Side-chain changes in a minibinder directed at a Streptomyces TniQ family protein

The target was a TniQ family protein from Streptomyces, possibly a single domain of it. Its site spanned loops, strands and helices, combining an arginine-rich region with a stretch of tryptophan and leucine side chains. The binder was a 67-residue minibinder with two helices joined by a loop. All structures and binding outcomes described here came from computation, and none was measured.

Target sequence: MVLQMPGPYGPRQPLPLRARPLPGESTGSFVNRLAHANGLGLADFLQRVGQATGSSSSDAARVAKYPRYTEMYVNGPGLEYLAVLAGEPAAVLRRSLPSLAPRHLLPGDADADAVWKWPWRPSEGHPVRYCTECAEARGVREPAWWLIPDSWRLCARHGRWCNDSRTEPLDGLSLKELPEVVDAHLKRCRVYKQFGRSGEELFADAFQVAAEWGTVNRSV

Starting binder sequence: MSAEFLREDRNFLVQSVEMLEEILNAPGVPEKVGEKARRQIEAIRADIAEVDAEIEAAEAEEAAEDA

Predicted complex (target, then binder):
Amino acid sequence: MVLQMPGPYGPRQPLPLRARPLPGESTGSFVNRLAHANGLGLADFLQRVGQATGSSSSDAARVAKYPRYTEMYVNGPGLEYLAVLAGEPAAVLRRSLPSLAPRHLLPGDADADAVWKWPWRPSEGHPVRYCTECAEARGVREPAWWLIPDSWRLCARHGRWCNDSRTEPLDGLSLKELPEVVDAHLKRCRVYKQFGRSGEELFADAFQVAAEWGTVNRSV
Amino acid sequence: MSAEFLREDRNFLVQSVEMLEEILNAPGVPEKVGEKARRQIEAIRADIAEVDAEIEAAEAEEAAEDA
Repeated sequence: MVLQMPGPYGPRQPLPLRARPLPGESTGSFVNRLAHANGLGLADFLQRVGQATGSSSSDAARVAKYPRYTEMYVNGPGLEYLAVLAGEPAAVLRRSLPSLAPRHLLPGDADADAVWKWPWRPSEGHPVRYCTECAEARGVREPAWWLIPDSWRLCARHGRWCNDSRTEPLDGLSLKELPEVVDAHLKRCRVYKQFGRSGEELFADAFQVAAEWGTVNRSV
Repeated sequence: MSAEFLREDRNFLVQSVEMLEEILNAPGVPEKVGEKARRQIEAIRADIAEVDAEIEAAEAEEAAEDA
């Protein structure tokens, strides 16, 4: 649902240059890409989204340094302002960006001031480097981060290991020539989804066994 | 940022190294894949060292706040 009146301080027009949200992308990643595409400093961008709230507010330099440790949250009016700036329906942003799901929105009805916060330690998962092939297929060549379960760093679609970087993006590692490793990781993801961290620990022990078994079968 | 958070991040980085080492040990690893994995392991180990220093600083700051 799109709010029709973002208020006297809110944006009325999309930014001139679009940044396409990537499915599962962290909102911090998306916002940083959108601001940079338009030549805006992150602080200037955030003033257009709303007011910073609480002690968990952060400045733009901190966010830029720690894309993996932080995530941006907004209330309903803040989401509407972000949608205007992005030139995207709010529903598209909610669908693509996990921190914007209704259960994660900050308090506020349609009449509330637009607010945002950018705390440490996202509750939805761990931001890791977005698969570069998935991003490129959607026209995104700059670094991006996505929220995935803490247990894995693999893009199953492209067989790419999506390494993490604290400050600099690292190229992923293609595992297309090691399908047994990819298959074992897919099973790990299924176990984690069903059983949480305890299942992941059990699966990690079994990962080596599955890789050895797959190699023997490949010989046959 | 808190020492607890940094220790969780450290664990994530250690798991990344362990996974990359398992990839290196898989049979039939192409030489170029192995070399790239080794470079990534080296970079992540540098990150772990940086996190260790940050943990020490965070623990010292937290102890001072309780004094």

In the starting model, the binder's acidic E8, D9, E50 and E54 formed salt bridges among the target's R68, R121 and R166. Further along the first helix, binder M19 and L20 lay against target W161, and binder I23 against target L173 and L175. A script chose the changes, and each design was made from, and compared with, the current lead.

Design 1, L20→F + G28→Y + Q40→Y, came out behind in the prediction. Binder L20 had rested on target W161, while Q40, in the second helix, had hydrogen-bonded to target N163 and the backbone of D171. G28, in the loop, had only grazed target L178. The variant could not be placed reliably, so its contacts were unknown. Three added rings may have crowded the interface or disturbed the loop, and the starting design remained the lead.

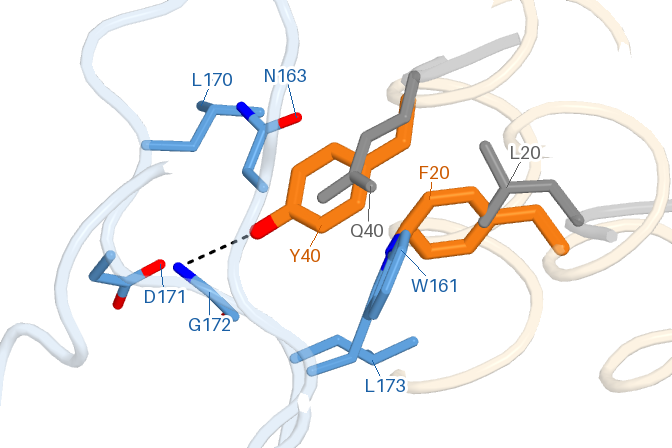
Q40→Y and L20→F near target W161, N163 and D171, with old side chains in gray, new ones in orange and target residues in blue. Throughout, dashed lines are the polar contacts of just the one model drawn; the text goes by what most predictions agree on, which may be fewer bonds.

Design 2, E8→F + D9→E + D47→R, was predicted to bind far worse and had no dependable pose. Binder E8 had paired with target R121, and D9 with target R68 and R166, besides hydrogen-bonding to Y69. Glutamate at position 9 kept the charge but lengthened its reach, perhaps spoiling that arrangement. Arginine at position 47 put a positive charge where aspartate had lain against target R166, a plausible source of repulsion.

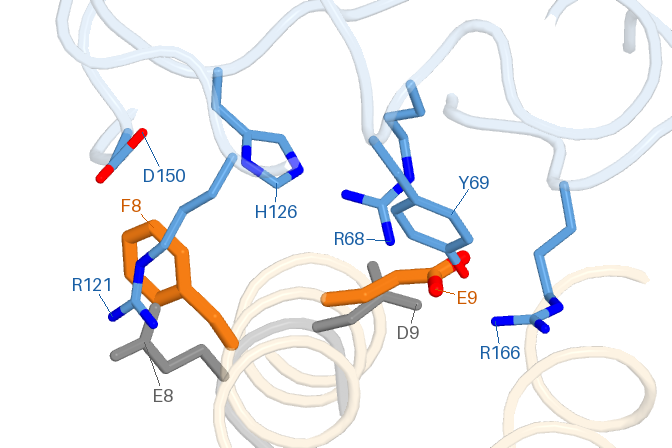
D9→E and E8→F, laid onto the earlier pose, with target R68, Y69, R121 and R166.

Design 3, Q15→W + E22→D + E50→K, also ranked far lower. Binder Q15 had hydrogen-bonded to target R153, E50 had formed a salt bridge with target R166, and E22 had made only marginal contact with target F207. The model offered no trustworthy replacement contacts. A bulky indole in place of an amide and a charge reversal beside an arginine were both possible causes.

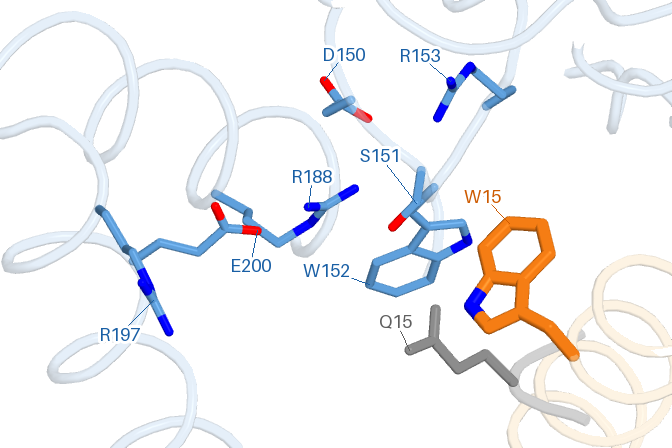
Q15→W among target S151, W152 and R153.

With design 4, E8→I + L13→P + E22→A + I23→T, the modelled interaction became weaker and its geometry uncertain. The changes removed binder E8's charge pairing with target R121 and put a smaller, polar residue where I23 had met target L173 and L175. L13 and E22 had contributed little contact. Proline, however, lacks a backbone amide hydrogen and may have disrupted the first helix.

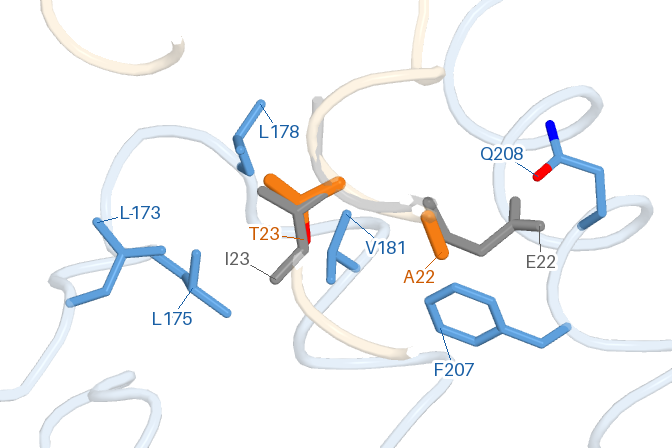
I23→T and E22→A, laid onto the earlier pose, near target L173, L175 and F207.

Design 5, M1→V + E8→W + E54→D, ranked about level with the current lead and was not carried forward. Binder M1 had touched target Y66, Y69 and W120, whereas valine found no stable partner. W8 exchanged the salt bridge to target R121 for packing against R121 and H126, and the shorter D54 still paired with target R166. The salt bridge at position 8 therefore seemed dispensable, at least when a large ring supplied other contacts.

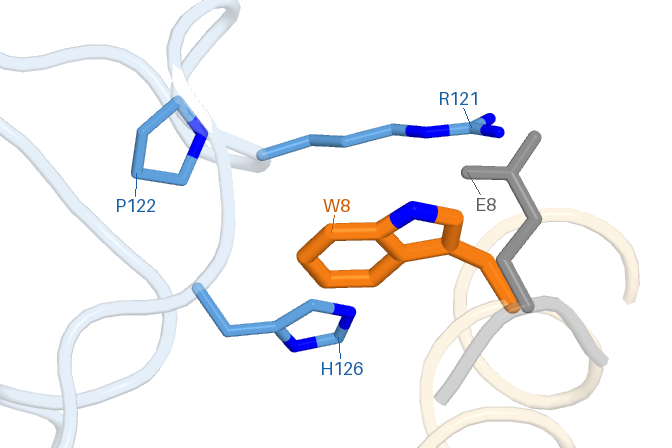
E8→W beside target R121, P122 and H126.

Design 6, L20→V + P30→V + E50→D, was computed to be unfavorable. Binder L20, P30 and E50 had contacted target W161, E177 and R166, respectively, and the variant's position was unresolved. Valine is shorter than leucine and less suited to a helix, so it may have fitted the tryptophan poorly. The freer loop and shorter acid could also have contributed.

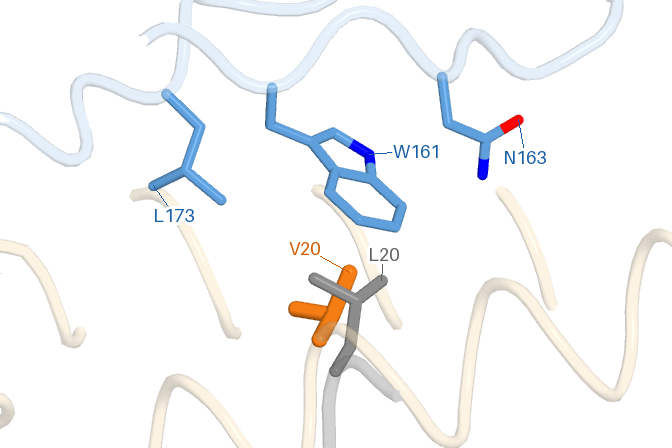
L20→V near target W161, N163 and L173.

Design 7, M1→Y + F5→Y + E22→Y + V29→I, came out ahead in the prediction and became the current lead, with all four changes retained. The clearest new contacts were at binder position 22, where a glutamate that had scarcely reached target F207 became a tyrosine lying against W152, V181 and A210. An aromatic ring plausibly suited this nonpolar surface better than a charge. Binder Y1 met target R62 and W120, Y5 kept target W120 and R121 but lost Y69, and I29 only brushed target L178. The pose also shifted, giving binder E54 a salt bridge to target R68, so the gain could not be assigned to one change.

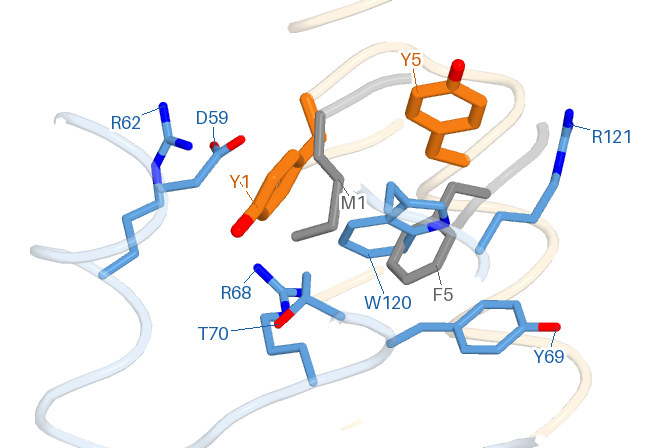
M1→Y and F5→Y with target R62, Y69, W120 and R121.

For design 8, Y1→F + L20→I + A37→L, the predicted binding was much poorer, and no convincing complex emerged. Binder Y1, next to target R62 and W120, lost only its hydroxyl. Isoleucine altered the branching of the side chain that had met target W161, making this the third replacement of L20 in a lower-ranked design. A37 had been just within reach of target L173, and a leucine there may have lacked room.

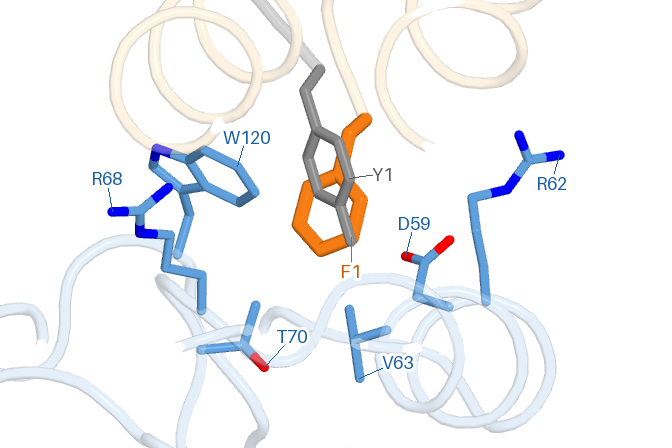
Y1→F near target R62 and W120.

Design 9, Y1→E + Y22→M + I23→A + D47→E, fell far behind in the prediction. It removed the binder rings that had contacted target R62 and W120 at position 1 and target W152, V181 and A210 at position 22. It also trimmed I23, which had lain on target W161 and L175, and lengthened the acid beside target R166. Lost nonpolar packing was a reasonable explanation, although no reliable pose was available to support it.

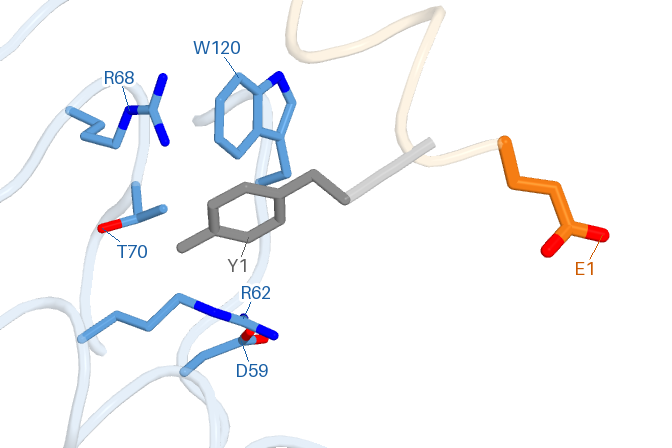
Y1→E, laid onto the earlier pose, near target D59, R62 and W120.

Design 10, Y5→D + F12→L + P27→V + V51→F, ranked much lower and could not be positioned with confidence. Binder Y5 had covered target W120 and R121, a broad contact that aspartate was unlikely to reproduce. F12 had sat among target H126, V128, R153 and D164, P27 had touched target N217, and V51 had been peripheral to target R68 and R166. The separate effects remained unknown.

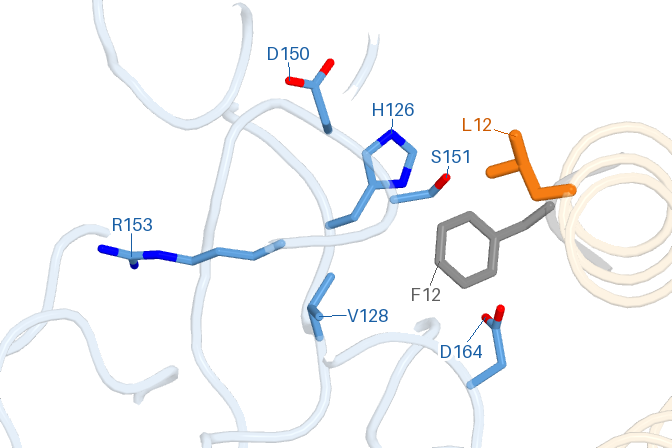
F12→L among target H126, V128, R153 and D164.

Design 11, F12→R + M19→K + A37→K, was computed to be strongly unfavorable, with its binding mode left undetermined. Each change made a nonpolar binder residue positively charged. F12 had lain by target H126 and D164, M19 against target W152 and W161, and A37 at the edge of target L173. Burying a lysine among such hydrophobic side chains would be expected to carry a cost.

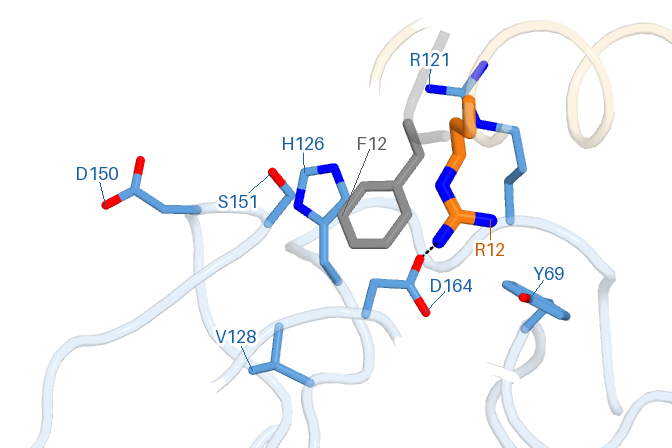
F12→R near target Y69, H126, D150 and D164.

Design 12, F12→R + I29→V + D47→S, was predicted to bind better and took over as the lead. Binder R12 lay against target Y69 and H126 and hydrogen-bonded to H126, replacing phenylalanine's contacts with V128, R153 and D164. Arginine's flat, polar end can both stack on rings and donate hydrogen bonds, which may have suited this position. The restored V29 reached target F207, S47 had little contact with target R166, and binder S16 lost its hydrogen bond to target R153. Because designs 11 and 12 shared F12→R, the earlier setback probably arose from one or both lysines, although the arginine's own benefit was not isolated.

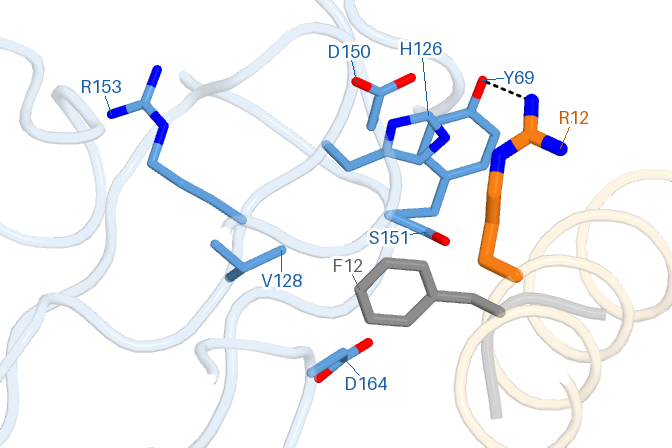
F12→R with target Y69, H126, V128 and R153.

In design 13, Y1→M + S16→Q + A26→I, the modelled interaction grew stronger, and all three changes passed into the current lead. Binder S16 had hardly reached target S151, N163 and D164. The longer glutamine hydrogen-bonded to N163 and to both the side chain and backbone of S151, while packing against W152 and W161. It apparently filled a space with polar partners and aromatic walls, making it the likeliest contributor. The other changes reduced contact: M1 kept only target W120, and I26 grazed target V181 where alanine had rested on F207. Elsewhere, binder M19, Y22 and P27 gained contacts with target F207, A211 and T215, respectively.

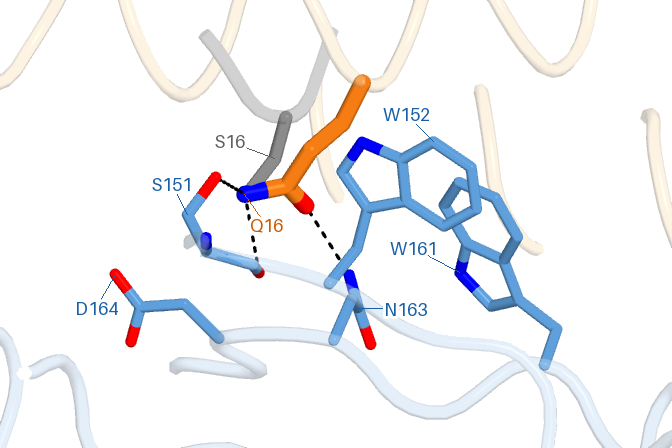
S16→Q among target S151, W152, W161 and N163.

Design 14, D9→L + Y22→W + A37→F, came out far behind in the prediction and lacked a credible pose. Leucine could not replace binder D9's salt bridges to target R68 and R166, even though it removed a like charge near target D164. Tryptophan enlarged the ring that had lain against target Q208 and A211. Phenylalanine again added bulk beside target L173, where the designs with leucine and lysine had also ranked far lower.

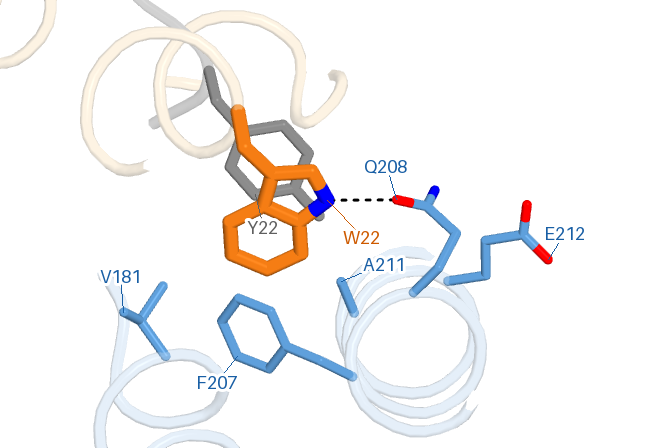
Y22→W near target F207, Q208 and A211.

Design 15, M1→G + I23→L + E54→K, was predicted to bind much worse. Binder G1 lost the contact with target W120, and K54 put a positive charge near target R68, where glutamate had formed a salt bridge. L23 kept target L175 and added L173 and F207, but binder Q16 lost its packing on target W152 and W161, and M19 lost W152. Charge repulsion and a loosened central contact probably outweighed the additions.

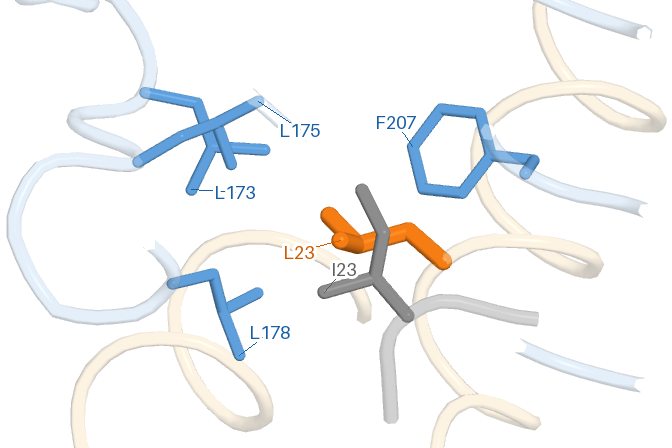
I23→L beside target L173, L175 and F207.

Design 13 was thus the best overall. It ranked far above the start, had a confidently predicted interface, and differed from the start by F5→Y + F12→R + S16→Q + E22→Y + A26→I + D47→S.

Final binder sequence: MSAEYLREDRNRLVQQVEMLEYILNIPGVPEKVGEKARRQIEAIRASIAEVDAEIEAAEAEEAAEDA

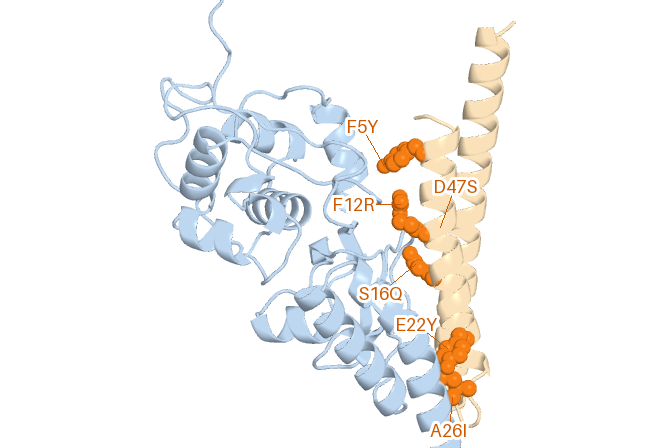
The final complex, with the target in pale blue, the binder in pale orange and side chains that differ from the start as orange spheres.

The predictions favored a binder whose first helix matched the changing chemistry of the site. At the basic end, they favored aspartate at binder position 9 for target R68 and R166, an acid at 54, and an aromatic ring at 5 against target W120 and R121. In the middle, arginine at 12 suited target Y69 and H126, and glutamine at 16 linked target S151 and N163 while lying against the tryptophans. Beyond these, the preferred binder residues were M19 and L20 on target W161, I23 on target L175, and tyrosine at 22 against target Q208 and A211. Positions 1 and 8 appeared more permissive. The predictions argued against positive charge at binder positions 47, 50 and 54, lysine at 19, proline within the first helix, replacement of L20, and anything large at 37. Since changes were always made in groups, these preferences remained inferences about modelled binding.